Reshaping a minibinder against a helix-turn-helix protein

A surface that mixes hydrophobic patches with charges of both signs poses an awkward problem: a binder must cover the oily side chains without stranding their charged neighbours away from water. Such was the site on the DNA-binding helix-turn-helix protein from [Clostridium] methylpentosum DSM 5476.

The target sequence, possibly a single domain of the protein: MMSADKTYLYGLGEKLKILREARHFSQAEVAKKLGIAPASMSAYENETKTPSLEVFAQLIAFYDVSADYLIGFSKDNLLKSLTTEQVDIIYRLIEHFKKENER

The starting minibinder, 92 residues long: SRRVTERDLDAAERRIRAIPMSPESREIVREHLGLLREIRARAAAIFANLGSGEDIDEVVNLRILLRVLFPLLPDVLAGAERRARRRARAAQ

The two are predicted to dock like this:
Amino acid sequence: MMSADKTYLYGLGEKLKILREARHFSQAEVAKKLGIAPASMSAYENETKTPSLEVFAQLIAFYDVSADYLIGFSKDNLLKSLTTEQVDIIYRLIEHFKKENER
Amino acid sequence: SRRVTERDLDAAERRIRAIPMSPESREIVREHLGLLREIRARAAAIFANLGSGEDIDEVVNLRILLRVLFPLLPDVLAGAERRARRRARAAQ
């Protein structure tokens, strides 16, 4: 379950995964280069474990990105990639089947 | 976290075709499936031609969107399937 209190970590795992894939590294290769366990790298990307400050700094340096990029500050950005019409499709599904389930 | 694939979307489409539901309900779920396919295809297209960090941000956002939105469809379809089974029993 996603915690509402952890918005600053929203999407961190997916960002790490995409950065790695874009550079054509396996999880094991990145782990080796950073001196961390491969299982930990997997856990960071799957969001079952949060990187320590030291590991976070290593990832920032390795991928050459800013801390602000990796942390993320708002899940409101999630819907910015959609048009108003596309958002309406989502709400229509929710509302229609909410009514259907109440019958 | 597991990414939503075209195979996942194809499976959802097969269920939409198989489960008895009203024309209105079917149209709404097909429209949602169409949105999911569009999001997935857009993310794949941007990833295939990455040019900047802004492209990576957009791919991240679209893939998280897909992961969040996809489960709504199986949940809705499971509910529709239960209602169809209840109607079939009541007609016996």
């Amino acid at each position: 379950m996603m915690s509402a209190d952890k918005t600053y970590l929203y999407g961190l795992g997916e960002k790490l995964k995409i950065l790695r894939e874009a550079r054509h590294f396996s999880q094991a290769e990145v782990a080796k280069k950073l001196g961390i366990a491969p299982a930990s790298m997997s856990a960071y990307e799957n969001e079952t474990k949060t990187p320590s400050l030291e590991v976070f700094a290593q990832l920032i340096a390795f991928y050459d990105v800013s801390a602000d990029y990796l942390i993320g500050f708002s899940k409101d950005n999630l819907l910015k990639s959609l048009t108003t019409e596309q958002v309406d499709i989502i709400y229509r599904l929710i509302e229609h089947f909410k009514k259907e389930n109440e019958r | 976290s597991r990414r939503v694939t075209e195979r996942d979307l194809d499976a959802a489409e097969r269920r939409i075709r198989a489960i008895p539901m009203s024309p209105e309900s079917r149209e709404i779920v097909r429209e949602h499936l169409g949105l999911l396919r569009e999001i997935r295809a857009r993310a794949a297209a941007i990833f295939a031609n990455l040019g900047s960090g802004e492209d990576i941000d957009e791919v991240v956002n679209l893939r998280i969107l897909l992961r969040v939105l996809f489960p709504l469809l199986p949940d809705v379809l499971a509910g529709a399937e239960r209602r169809a089974r209840r109607r079939a029993r009541a007609a016996q």

All structures here were modelled, so every effect on binding is a prediction rather than a measurement.

The binder's second helix lay along target I89, I90, L93 and F97, while its third crossed target I18, L78 and S81. Each mutant was built from the best design so far, called the reference, and compared with it.

R7E/N61R/I64M was predicted to be harmless, with no gain. On helix 3, binder N61 had hydrogen-bonded to target S81 and the L78 backbone. Arginine exchanged those bonds for wider packing that reached target F73 and the like-charged K80. Binder M64 kept target Y10 but lost L78, and position 7, on helix 1, made no lasting contact either way. Gains and losses may have cancelled, and the starting design remained the reference.

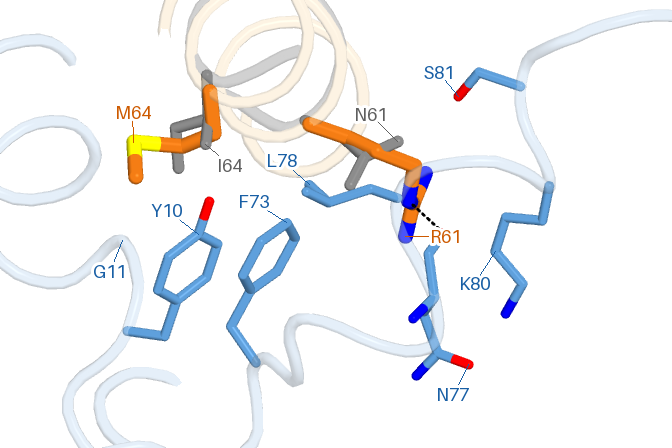
N61R and I64M beside target Y10, F73, L78 and S81, with old side chains gray, new ones orange and target residues blue. Here and below, any dashes link polar atoms that lie close in one sampled model; a bond that most other predictions lack is treated as absent in the text.

R3Y/E58L/R63Y ranked far lower. Binder R3, in the opening loop, had formed salt bridges with target E14 and E21, while binder E58 had hydrogen-bonded to target S81 and binder R63 had rested against target E14. The mutant could not be placed reliably, so its contacts were unknown. Removing both arginines beside an acidic patch was one plausible cause.

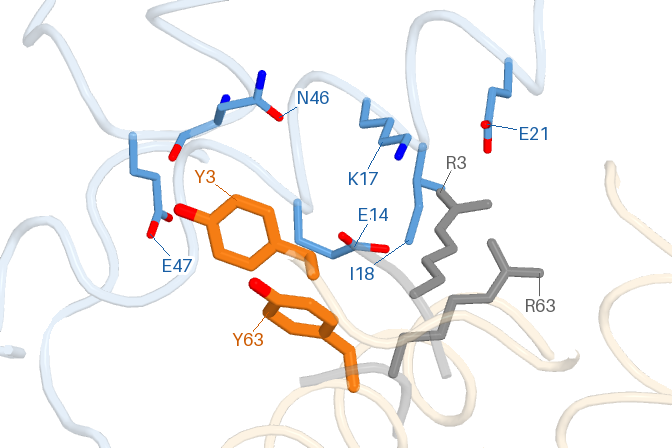
R3Y and R63Y, overlaid on the reference pose, near target E14, K17 and E21.

With H32Y/V60L/N61R, predicted binding was stronger. On helix 2, tyrosine kept the histidine's contacts with target I90 and L93 and added I89. On helix 3, leucine reached target F73 in place of I18, while arginine gave up the bond to the target L78 backbone, kept one to S81 and spread onto F73 and K80. The larger side chains probably covered more hydrophobic surface. All three were carried forward in the new reference.

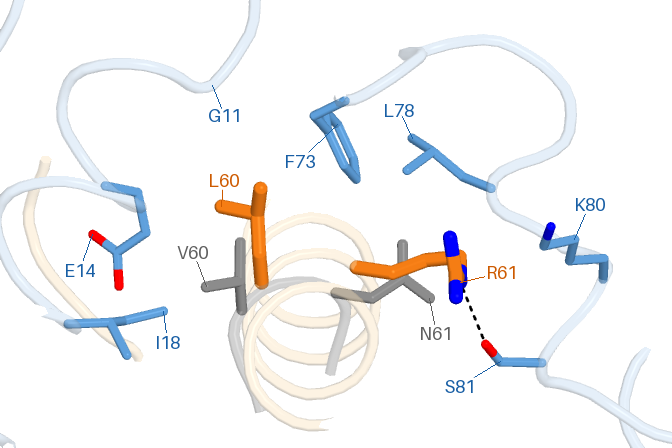
N61R and V60L among target E14, I18, F73, L78 and S81.

R3Y/S25H/L35Y was predicted to be severely damaging. Besides the salt-bridging binder R3, it replaced two helix 2 residues: S25, which had hydrogen-bonded to target H96, and L35, which had nestled against target Q86, I89 and I90. Bulky rings may have crowded this face, but no dependable model of the complex emerged to show it.

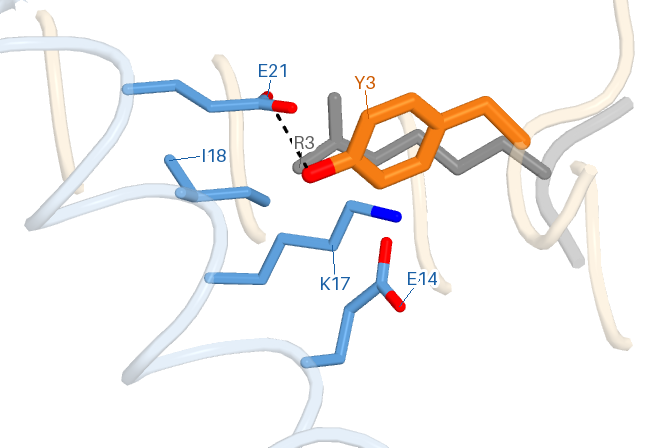
R3Y beside target E14, K17, I18 and E21.

Predicted affinity was much lower for I56K/R61F/R83M. Along helix 3, I56 had covered target I18, R61 had hydrogen-bonded to target S81, and R83 had paired with target E100. The new arrangement was uncertain. Putting a charge on a hydrophobic contact while removing polar partners elsewhere could have accounted for the loss.

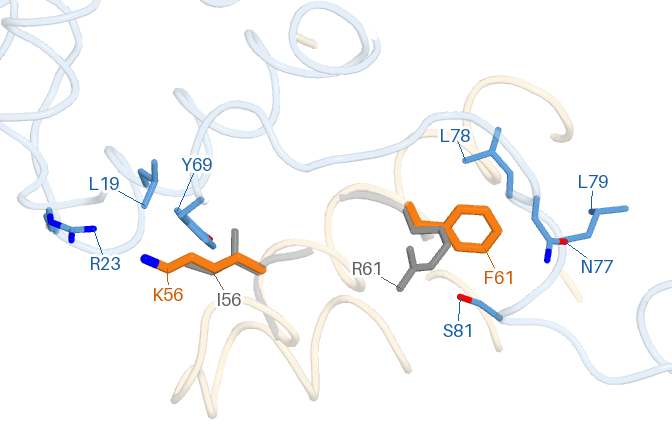
R61F and I56K, overlaid on the reference pose, near target L19, Y69, L78 and S81.

Y32F/L60V/R61N ranked about level with the reference and was not adopted. Binder F32 held target I89 and L93 but lost I90, V60 regained target I18, and N61 touched only target L78. Binder R67 also gained a salt bridge to target E14. Because this mutant differed from the start only by phenylalanine at 32, it suggested that a larger, less polar ring there explained much of the earlier gain.

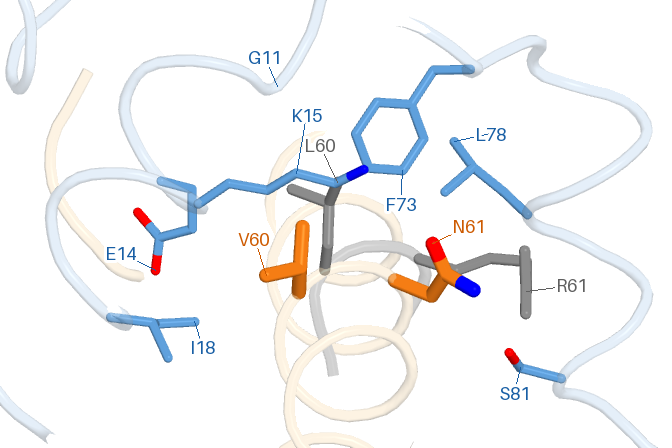
L60V and R61N among target K15, I18, F73 and L78.

For S25R/I39L/R63I, predicted binding was far weaker. In the reference, binder S25 bonded to target H96, binder I39 met target L82, and binder R63 formed a salt bridge with target E21. Losing that charge pair or enlarging the small serine might have been responsible, although the mutant's placement was too doubtful to tell.

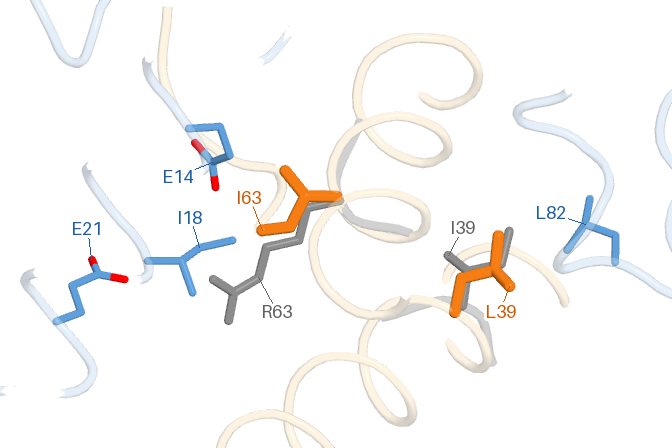
R63I and I39L, overlaid on the reference pose, near target E14, I18, E21 and L82.

E31K/F47M/L72E also ranked far lower, and gave no trustworthy bound structure. Binder E31 had paired with target R92, which lysine would be expected to repel. Binder F47 had covered target I18, E21 and A22, and binder L72 had touched target I94, a poor neighbour for a carboxylate. Any of the three substitutions could have contributed.

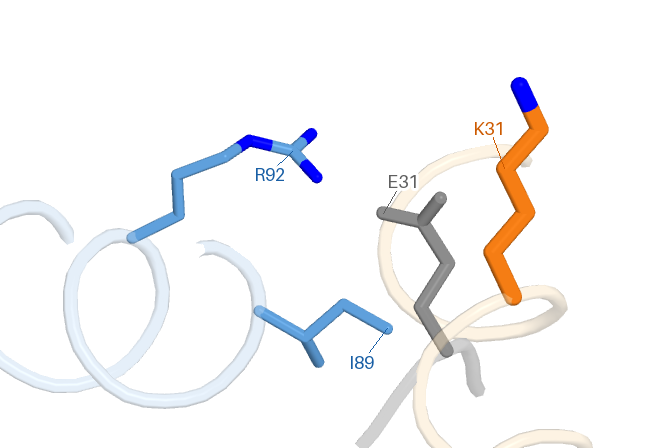
E31K, overlaid on the reference pose, beside target I89 and R92.

R3E/G53L/R61N was predicted to be tolerated, leaving the reference unchanged. Binder E3 lost the arginine's salt bridges to target E14 and E21 but paired with K17, so this mixed patch apparently accepted either charge. Position 53 only grazed target Y69, before and after. Binder N61 recovered its hydrogen bond to the target L78 backbone, perhaps offsetting the arginine's broader packing.

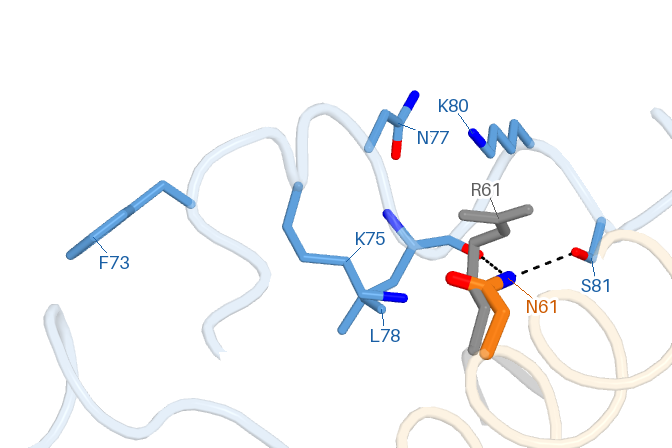
R61N beside target F73, L78, K80 and S81.

V29A/I64M/V68E was predicted to be advantageous. Binder V68, on helix 3, had lacked a steady partner, whereas glutamate hydrogen-bonded to target Y10 and formed a salt bridge with K75. Nearby, methionine left target L78 and lay across Y10, G11, E14 and F73. On helix 2, alanine gave up the valine's contact with target F97. The gains around target Y10 presumably outweighed that loss, and this mutant became the reference.

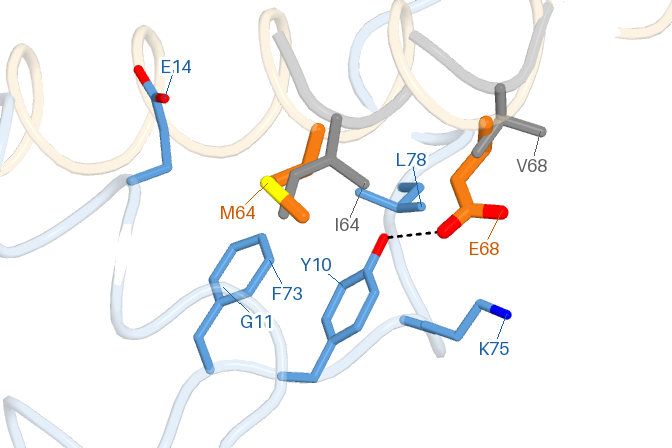
I64M and V68E among target Y10, G11, E14, F73 and K75.

Predicted affinity was lower with R67M/E68K/R87Q. Lysine at 68 lost the glutamate's bonds to target Y10 and K75 and settled against L78. Methionine at 67 dropped a salt bridge to target E47, while position 87 had no stable contact in either form. The result fitted a preference for an acid facing target K75, without separating that from the loss at 67.

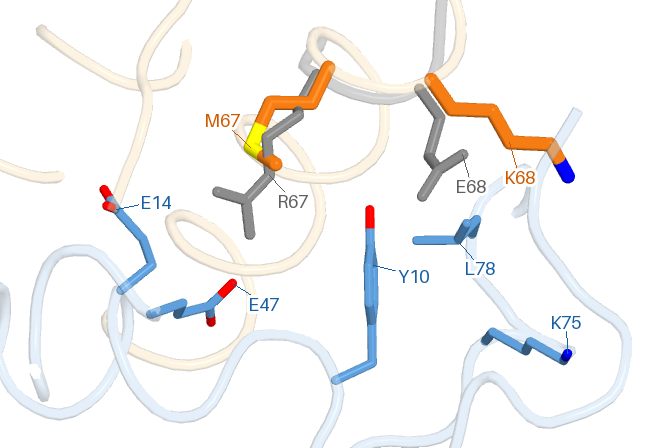
E68K and R67M near target Y10, E47, K75 and L78.

I56A/E58Q/L60Y was predicted to be very harmful. Alanine no longer reached target I18, and glutamine lost the hydrogen bond to target S81. Tyrosine bonded to the target Y10 backbone but abandoned the leucine's contacts with E14, I18 and F73. The new bond seemed poor compensation for the hydrophobic packing given up.

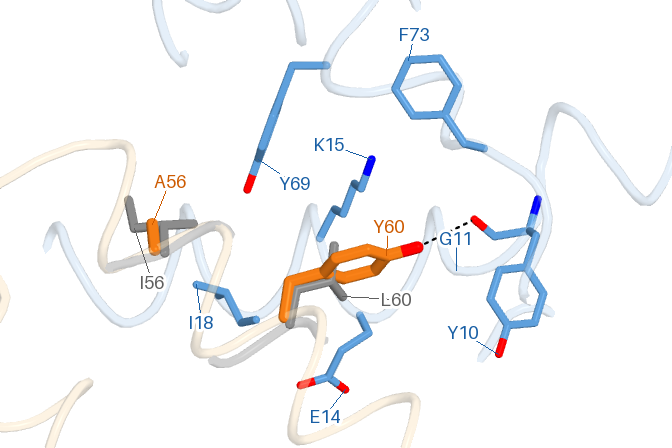
L60Y and I56A among target Y10, K15, I18, Y69 and F73.

Y32F/L60V/M64I ranked far lower than the reference. Binder F32 and V60 kept their predecessors' partners, but I64 withdrew from target G11, E14 and F73, touching Y10 and L78. Binder R2 also lost target N46 and E47. Since Y32F and L60V had been tolerated together earlier, suspicion fell on position 64. Methionine had brought no evident gain in the first mutant, however, so its value may have depended on neighbours such as binder E68.

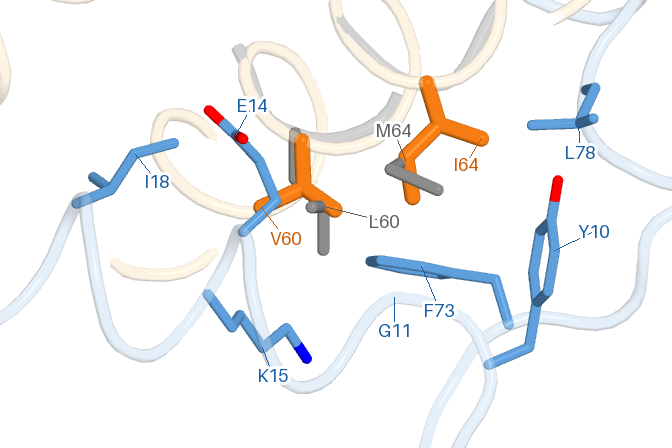
L60V and M64I among target Y10, E14, I18, F73 and L78.

Predicted binding was much weaker for R3Y/Y32E/V59T, whose position on the target remained unresolved. Binder Y32 had covered target I89, I90 and L93, and binder V59 had touched target I18. An acid and a hydroxyl probably suited those oily surfaces badly. Binder R3's salt bridges were removed too, though their loss had been tolerated with glutamate.

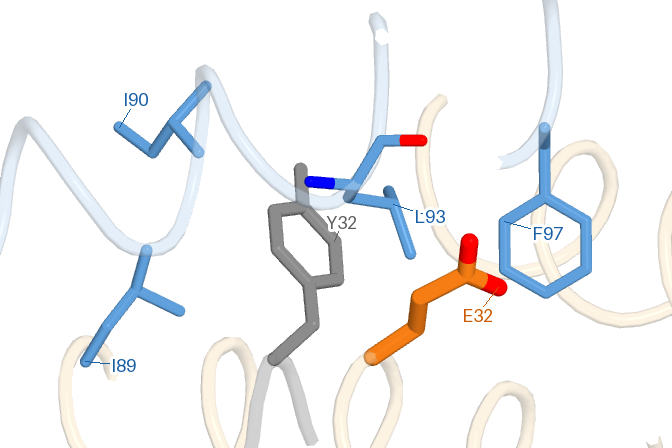
Y32E, overlaid on the reference pose, near target I89, I90, L93 and F97.

R3K/I28L/Y32F was predicted to be harmful. Lysine lost the salt bridges to target E14 and E21 and merely brushed K17. Binder L28 kept target L93 and H96 and added R92, while F32 retained the tyrosine's partners. Unlike glutamate at position 3, lysine found no replacement charge pair, which may have mattered, as may the altered shapes on helix 2.

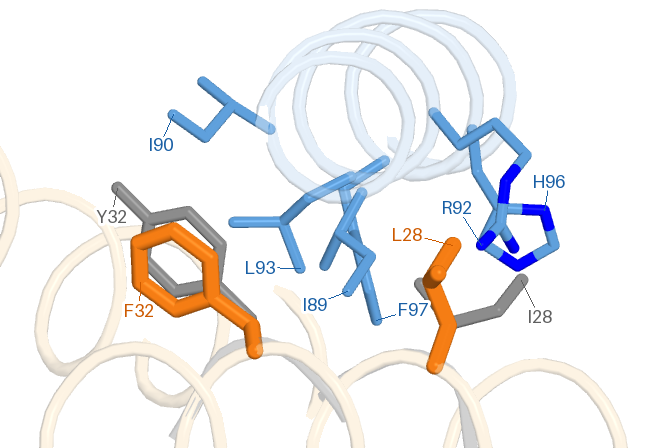
I28L and Y32F beside target I89, R92, L93 and H96.

L60V/R63Y/R67K ranked lower. Valine kept the leucine's partners. Tyrosine lay against target E14 and I18 but could not reproduce binder R63's salt bridges to target E14 and E21, and lysine at 67 lost the bridge to target E47, as did binder R2. Poorer pairing with these acids was the likeliest explanation.

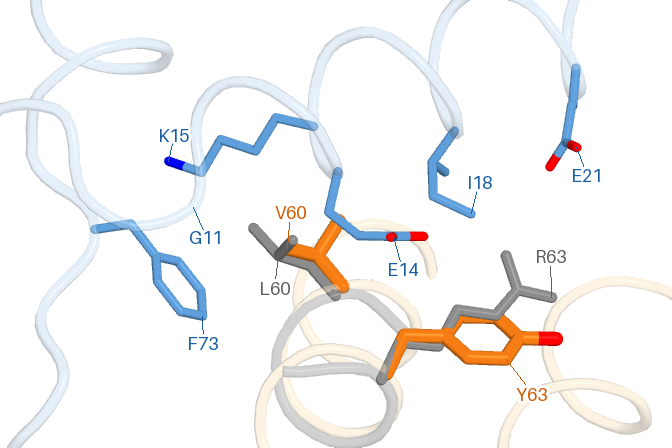
L60V and R63Y among target E14, I18, E21 and F73.

With F47I/M64Q/L69M, predicted affinity was far lower. Isoleucine at the end of helix 2 lost the ring's hold on target I18, E21 and A22. Glutamine left the surface around target Y10 for L78, while binder M69 still met target I90. The binder as a whole shifted, suggesting that F47, M64 or both had helped to seat it.

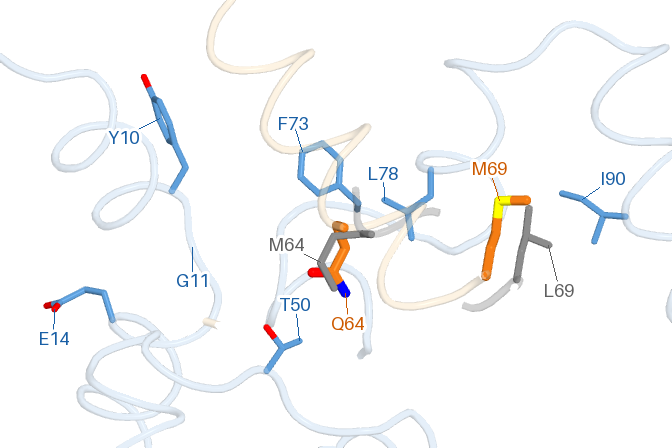
M64Q and L69M near target Y10, F73, L78 and I90.

The best design overall carried V29A/H32Y/V60L/N61R/I64M/V68E. It ranked far higher than the start, and its interface was predicted with confidence.

Its sequence: SRRVTERDLDAAERRIRAIPMSPESREIAREYLGLLREIRARAAAIFANLGSGEDIDEVLRLRMLLRELFPLLPDVLAGAERRARRRARAAQ

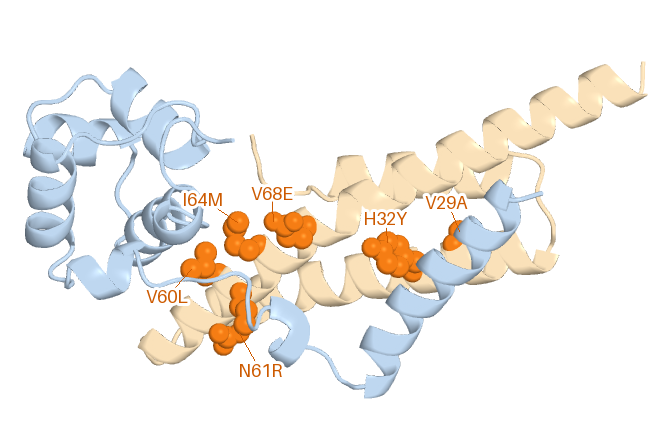
The whole final complex, with the target pale blue, the binder pale orange and side chains that differ from the start as orange spheres.

The predictions favored a binder that covered the target's hydrophobic patches with well-fitted side chains. Against target I89, I90 and L93, that meant an aromatic residue at binder position 32, tyrosine in the best design, flanked by I28 and L35. Around target I18, it meant binder F47 with aliphatic residues at 56, 59 and 60. Near target Y10 and F73, the preferred combination was a flexible methionine at 64 with a glutamate at 68 that reached target K75.

Around those patches, the models favored complementary charges: arginines at binder 63 and 67 facing target E14, E21 and E47, with binder E31 and R83 retained opposite target R92 and E100. Binder position 61 accepted arginine or asparagine, and position 3 arginine or glutamate. Lower-ranked mutants put charges on hydrophobic contacts, shrank 47 or 56, introduced bulk at 25, 35 or (beyond leucine) 60, or removed salt bridges without replacement. Those are the changes the predictions advise against, bearing in mind that each was tested only alongside other substitutions.